Designing a minibinder for a ribonuclease H-like YkuK family protein from Bacillaceae

Target sequence: MDNDLLFYNTTADEMTFEDVFTHLVQFIKSDPQNFYRMAIGTDSQVHPHGTKFITSIHLHRIGKGVWGCLKKEIIPRRITSLKEKIYLETMYSQEVAAQFTEDHITRLIELLIPHADHGADLAFEVHLDIGKKGKTKYLIDEMTEQILAIGLQPKIKPNSYAASSYANKYTK

Starting binder sequence: MSEKLRELKLELGVYMALFMIYKFGVRGVEIRVEENSVVVRGIESPLNKEESRELLRELGIDEEEAKKYFSRERIREIVERFD

Computed backbone of the complex, before any changes:
Amino acid sequence: MDNDLLFYNTTADEMTFEDVFTHLVQFIKSDPQNFYRMAIGTDSQVHPHGTKFITSIHLHRIGKGVWGCLKKEIIPRRITSLKEKIYLETMYSQEVAAQFTEDHITRLIELLIPHADHGADLAFEVHLDIGKKGKTKYLIDEMTEQILAIGLQPKIKPNSYAASSYANKYTK
Amino acid sequence: MSEKLRELKLELGVYMALFMIYKFGVRGVEIRVEENSVVVRGIESPLNKEESRELLRELGIDEEEAKKYFSRERIREIVERFD
Repeated sequence: MDNDLLFYNTTADEMTFEDVFTHLVQFIKSDPQNFYRMAIGTDSQVHPHGTKFITSIHLHRIGKGVWGCLKKEIIPRRITSLKEKIYLETMYSQEVAAQFTEDHITRLIELLIPHADHGADLAFEVHLDIGKKGKTKYLIDEMTEQILAIGLQPKIKPNSYAASSYANKYTK
Repeated sequence: MSEKLRELKLELGVYMALFMIYKFGVRGVEIRVEENSVVVRGIESPLNKEESRELLRELGIDEEEAKKYFSRERIREIVERFD
């Protein structure tokens, strides 16, 4: 429940989420006239005695650098089912993303607004590892893509595009 | 088989896109399907809570439904449909 959910990186062994947030703020403050991208994702490693899930938060200063941290979850059994792996990785990523409150997001954006004329902005992304052998470094690799956009045509009876963007939410 | 995996990628991508609209207040989301992953990225980041709530409402998800919609159970339900 509340006893061990700590983040870490190479310079800090145990961070609460508020510690992580403080570092995110400091990273942006150190050079706020930039485009930033926050990426959250989970990967897993199966070991003889259990399965380790690693969720990362990376804040990229595009073209210049990155700050990041990790959160580890260990399940004391080998998880070899693709479905279960995908479920847990998605769940862990969502739960880390959910720790950002509206206030957190607002405070990050407010650091960048004064610099918007010079390209300062913050984008968010989530990486879902869905495959038989996930790769751990897909931050920017574009191998094959199909881009679906939602929220671009909100007001009209949907074109086929808008209907396809959220069709599944109403067929269940 | 790859067709069913592609469908799962799209369903989880859409689920996560709706979550990002709800949680981060983005107005548009790009879903990129790759060989072994799905990347869900905000296209615009005009952090406007009223606009993103309105968008979710137009999609049929009000605030009360959103609290129930984004859950461990929903993720499992989506994954279990993938054979």

All structures and outcomes here are predictions from a structural model, plausible but untested by experiment.

1. What happens with L12E, in the binder's first helix? Prediction: a large loss of binding. L12 rests against target I130, whereas the glutamate variant has no reliable placement on the target. A charge is probably hard to accommodate beside that nonpolar side chain. The starting sequence remains the working design, the base for each variant until one improves on it.

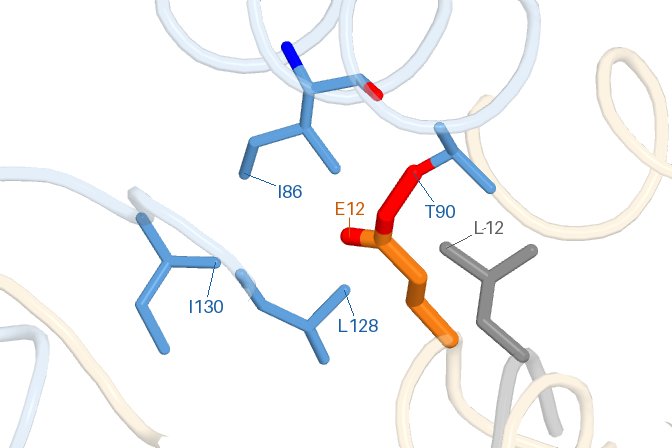
L12E, with the old side chain in gray, the new one in orange and target I86, T90, L128 and I130 in blue. Throughout, dashed lines are the polar contacts of just the one model drawn; the description keeps to bonds found in a majority of the models.

2. How does M16T, one turn along the same helix, fare? Prediction: binding is essentially unchanged. M16 touches target strand residues V126 and L128, while the shorter threonine reaches only V126. Elsewhere, binder P46 meets target F124, and binder F82 stops packing against target K83. Reaching L128 from this position seems dispensable, but the swap is not kept.

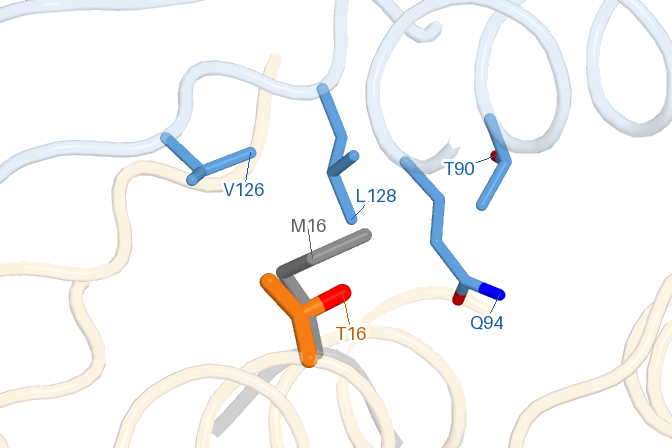
M16T with target T90, Q94, V126 and L128.

3. What does F82I do in the binder's tail? Prediction: binding is greatly reduced. Isoleucine keeps the backbone hydrogen bond to target K83 but lacks the ring's packing against it, and the binder shifts. The previous variant loses that packing harmlessly, so this contact alone does not explain the result. F82 stays.

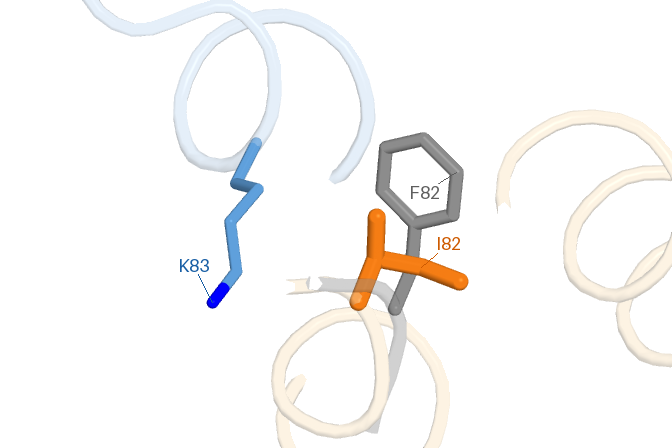
F82I beside target K83, with the earlier binder overlaid on the variant's pose.

4. And E80W, in the binder's fourth helix? Prediction: a large loss. E80 forms a salt bridge with target K83, and with tryptophan the binder's position becomes uncertain. Either removing the charge pair or adding a bulky ring could be responsible. The working design keeps E80.

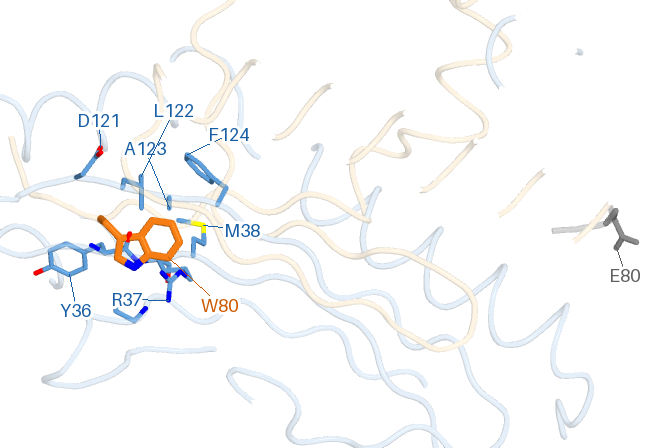
E80W overlaid on the earlier design's pose, with target residues including R37, H60, D121 and F124.

5. What follows from M16L+R41Y, in the binder's first helix and second strand? Prediction: binding is reduced. L16 preserves methionine's contacts with target V126 and L128. Y41 still touches target E125 and removes a positive charge near target R37, but gives up arginine's salt bridge to E125. The binder moves, and its first strand loses backbone bonds to target L148 and I150. The missing salt bridge is a plausible cause, though neither swap is tested alone. Both are dropped.

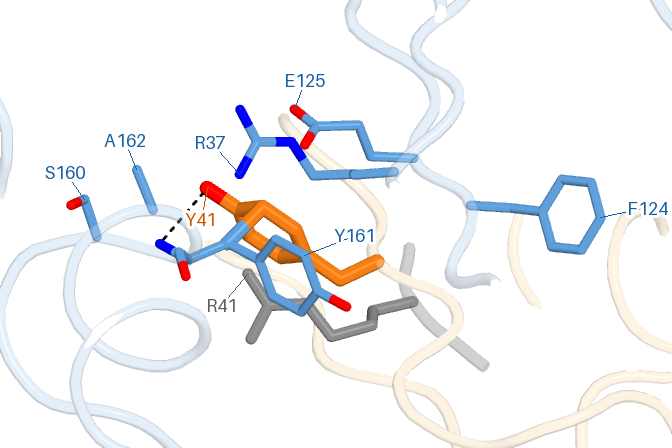
R41Y with target R37, F124 and E125.

6. How about E35A+V38F, in the binder's second strand and the loop before it? Prediction: a loss. A35 gives up glutamate's contact with target M143. F38 retains valine's backbone bond to target L128 and contact with I130, and also reaches L139 and M143. However, the binder shifts and loses its backbone bonds to target L148 and I150. Extra local packing may not make up for disrupted strand pairing. The pair is set aside.

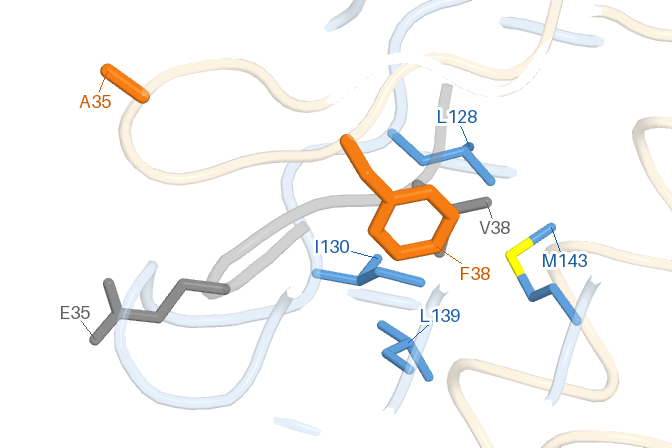
E35A+V38F with target L128, I130, L139 and M143.

7. What is the effect of F24K, late in the binder's first helix? Prediction: binding is sharply reduced. F24 nestles among target A97, F100, I105 and F124, while the lysine variant finds no dependable binding arrangement. This hydrophobic cluster likely suits an aromatic ring far better than a charged amine. F24 is retained.

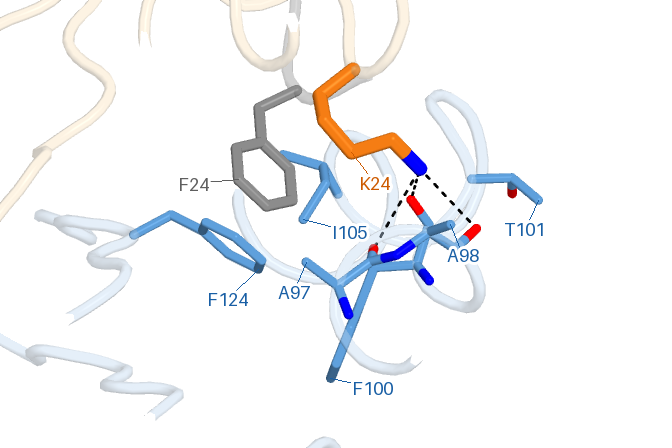
F24K with target A97, F100, I105 and F124.

8. What about K23L, next door? Prediction: binding is improved. K23 touches target A98 and hydrogen-bonds to the backbone of A98 and F100. Leucine forgoes those bonds and lies against both A97 and A98. Binder E11 and V14 also gain contact with target Y170, and binder P46 with target F124. The two alanines apparently favor a nonpolar neighbor, which is cheaper to shield from water than lysine. K23L enters the working design.

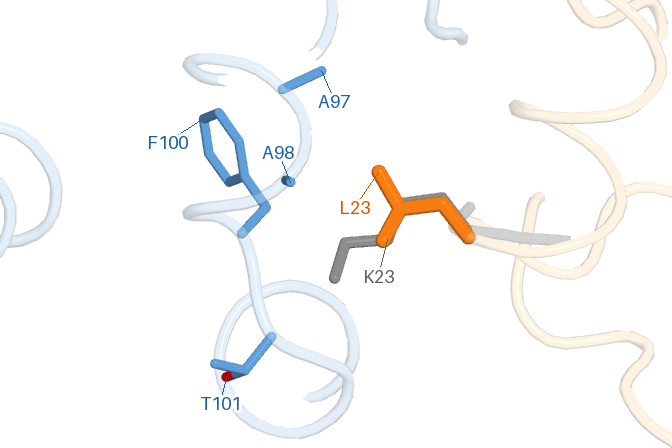
K23L with target A97, A98, F100 and T101.

9. Where does K9V+L23E, both in the binder's first helix, lead? Prediction: a large loss. V9 touches target I130 as lysine does, but E23 keeps only A98 of leucine's two target alanines. The binder repositions and loses its backbone bond to target I150. A charge at position 23 may again suit this patch poorly, although K9V could contribute. K9 and L23 stay.

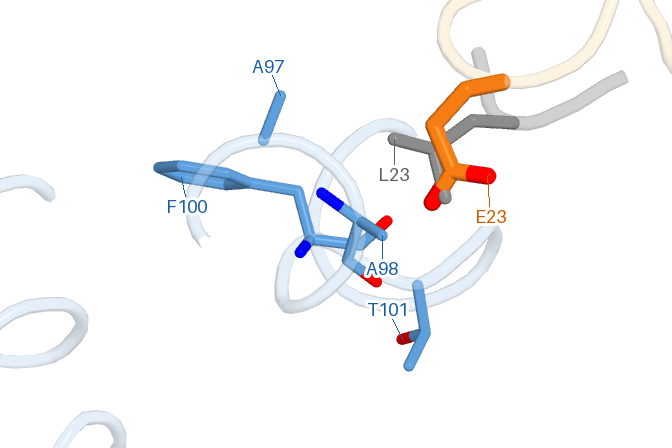
L23E with target A97, A98, F100 and T101.

10. How does the binder respond to E7Y+R41Y? Prediction: binding is greatly reduced. In the first helix, E7 has no steady partner and Y7 only grazes target E142. Y41 trades arginine's packing and salt bridge with target E125 for faint contact with A123 and F124. Both variants containing R41Y shift and lose the backbone bond to target I150, which casts suspicion on that swap without isolating it. Neither swap is kept.

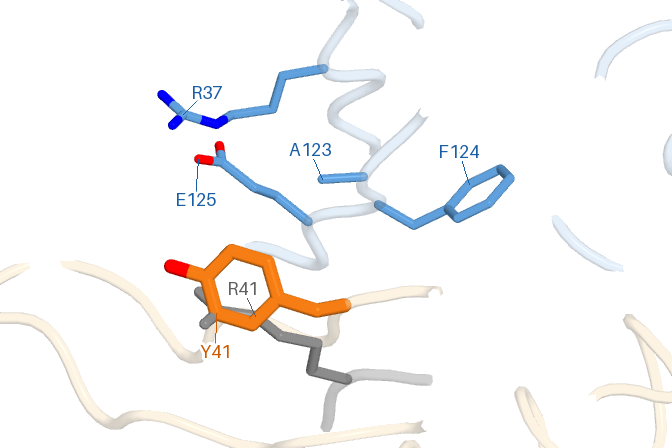
R41Y with target R37, A123, F124 and E125.

11. What comes of R32K+I75T, in the binder's first strand and fourth helix? Prediction: a large loss. K32 keeps the positive charge yet loses arginine's packing and salt bridge with target E145. T75 still touches target Y87 and T90 and adds a hydrogen bond to Q94, but lacks isoleucine's contact with M91. The new bond seems not to compensate, and either swap could be at fault. The working design is unaltered.

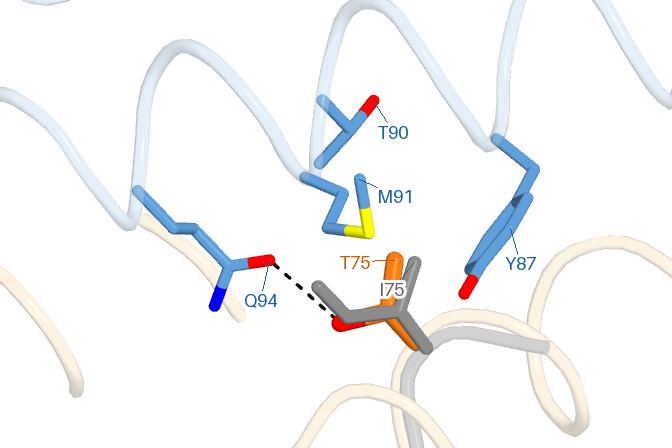
I75T with target Y87, T90, M91 and Q94.

12. What happens with R27S+G42N, in a binder loop and the second strand? Prediction: a gain. Like arginine, S27 only brushes target I150, G151 and L152. N42 keeps glycine's backbone pairing with target F124, adds a hydrogen bond to that residue's backbone and rests against A123. Elsewhere, target E145 gains a salt bridge with binder K9 and a backbone bond with binder V33. Asparagine may secure the strand's end, but the credit cannot be divided. Both swaps join K23L in the working design.

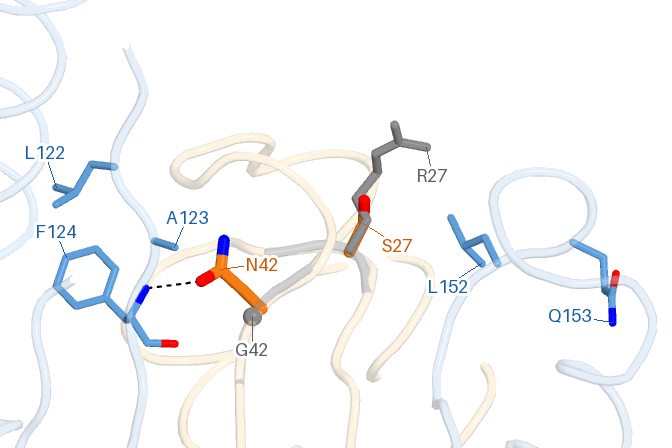
R27S+G42N with target L122, A123, F124, L152 and Q153.

13. How does G28D+V33E, in the binder's first strand, turn out? Prediction: binding is strongly reduced. V33 makes backbone bonds with target E145 and Q146, whereas E33 lies against target I130 and T136 in a shifted complex. Position 28 moves from skimming target I150 and G151 to skimming K155, I156 and K157. Valine favors strands and glycine permits unusual backbone angles, so replacing either might upset the pairing. The variant is dropped.

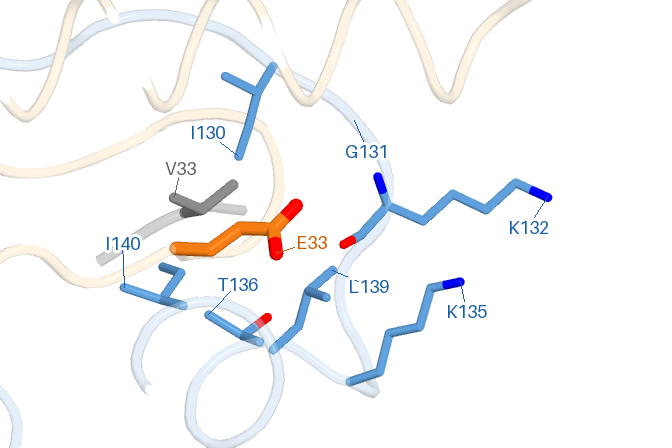
V33E with target I130, T136 and L139, the earlier binder overlaid on the variant's pose.

14. What does E11Q do in the binder's first helix? Prediction: a large loss. E11 has no steady target contact in the current working design, and Q11 scarcely reaches target Q146. Still, the binder moves, and its R6, K9 and L10 lose interactions with target Q146, E145 and L148, respectively. The contacts at position 11 do not explain why. E11 stays.

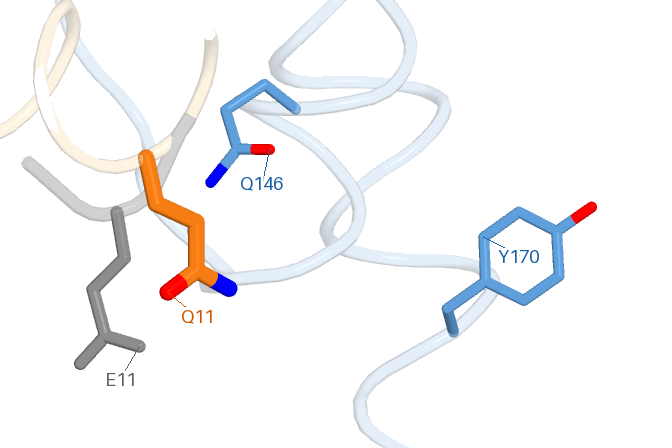
E11Q with target Q146 and Y170.

15. And Y15F, which removes a hydroxyl from the same helix? Prediction: binding is greatly reduced. Both rings lie against target Q94, but only tyrosine hydrogen-bonds to it. Binder L5, R6 and K9 also lose interactions with target I130, Q146 and E145, respectively. The hydroxyl probably helps hold the helix in place, and Y15 is retained.

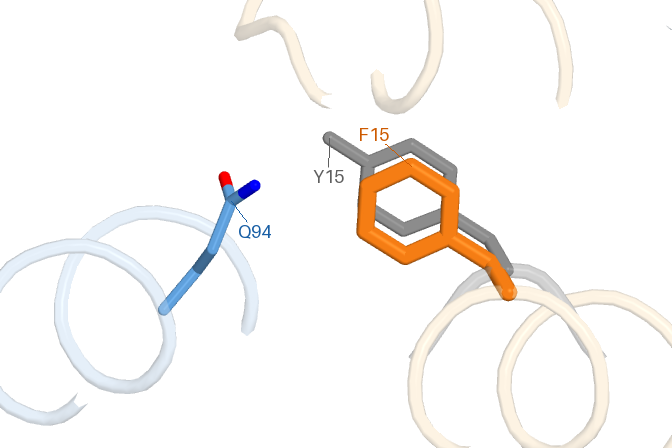
Y15F beside target Q94.

16. What results from M16D+R72W, in the binder's first and fourth helices? Prediction: a large loss. M16 contacts target V126 and L128, while R72 touches target M91 and forms a salt bridge with E95. The variant cannot be placed with confidence. Position 16 tolerates neutral threonine, but a charge against that nonpolar surface may be costly, as may losing the salt bridge. Neither swap is kept.

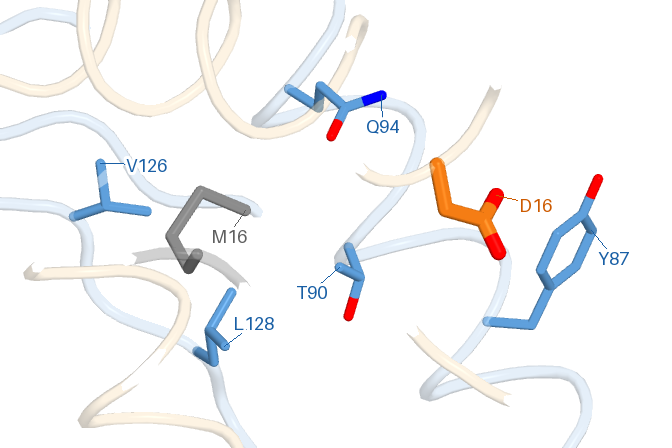
M16D overlaid on the earlier design's pose, with target T90, Q94, V126 and L128.

The best design overall is K23L+R27S+G42N, a large predicted gain over the start, with a confidently modelled interface.

Final binder sequence: MSEKLRELKLELGVYMALFMIYLFGVSGVEIRVEENSVVVRNIESPLNKEESRELLRELGIDEEEAKKYFSRERIREIVERFD

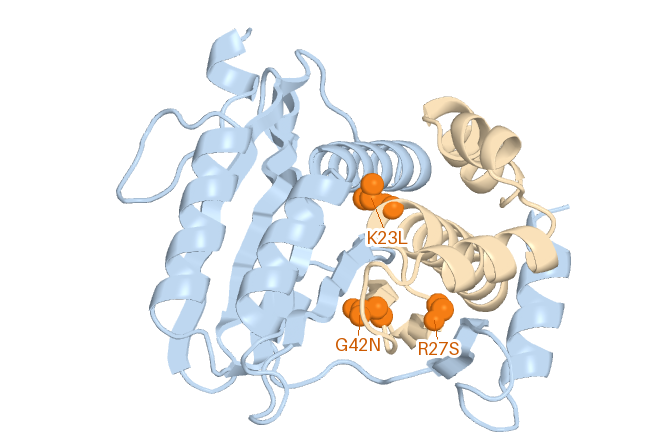
The final complex, with the target in pale blue, the binder in pale orange and side chains that differ from the start as orange spheres.

The predictions favor a binder that pairs its backbone with two target strands. Binder V29, I31 and V33 follow target E145 to I150, while binder N36, V38, V40 and N42 follow target F124 to I130. Asparagine at 42 is favored together with serine at 27.

Along the binder's first helix, the preference is for nonpolar side chains facing nonpolar patches: L12 at target I130, L23 at target A97 and A98, and F24 at target I105 and F124. Position 16 accepts methionine or threonine. Among polar contacts, single swaps support binder Y15 with its hydroxyl at target Q94, and acidic E80 opposite target K83. Paired swaps give weaker support for binder R41 and R72 opposite target E125 and E95, and for nonpolar I75 against target Y87, T90 and M91.

The predictions argue against putting charges on the hydrophobic patches, removing those polar partners, or adding local packing at the expense of strand pairing. They also favor keeping binder E11 and F82, whose importance is greater than their direct contacts suggest.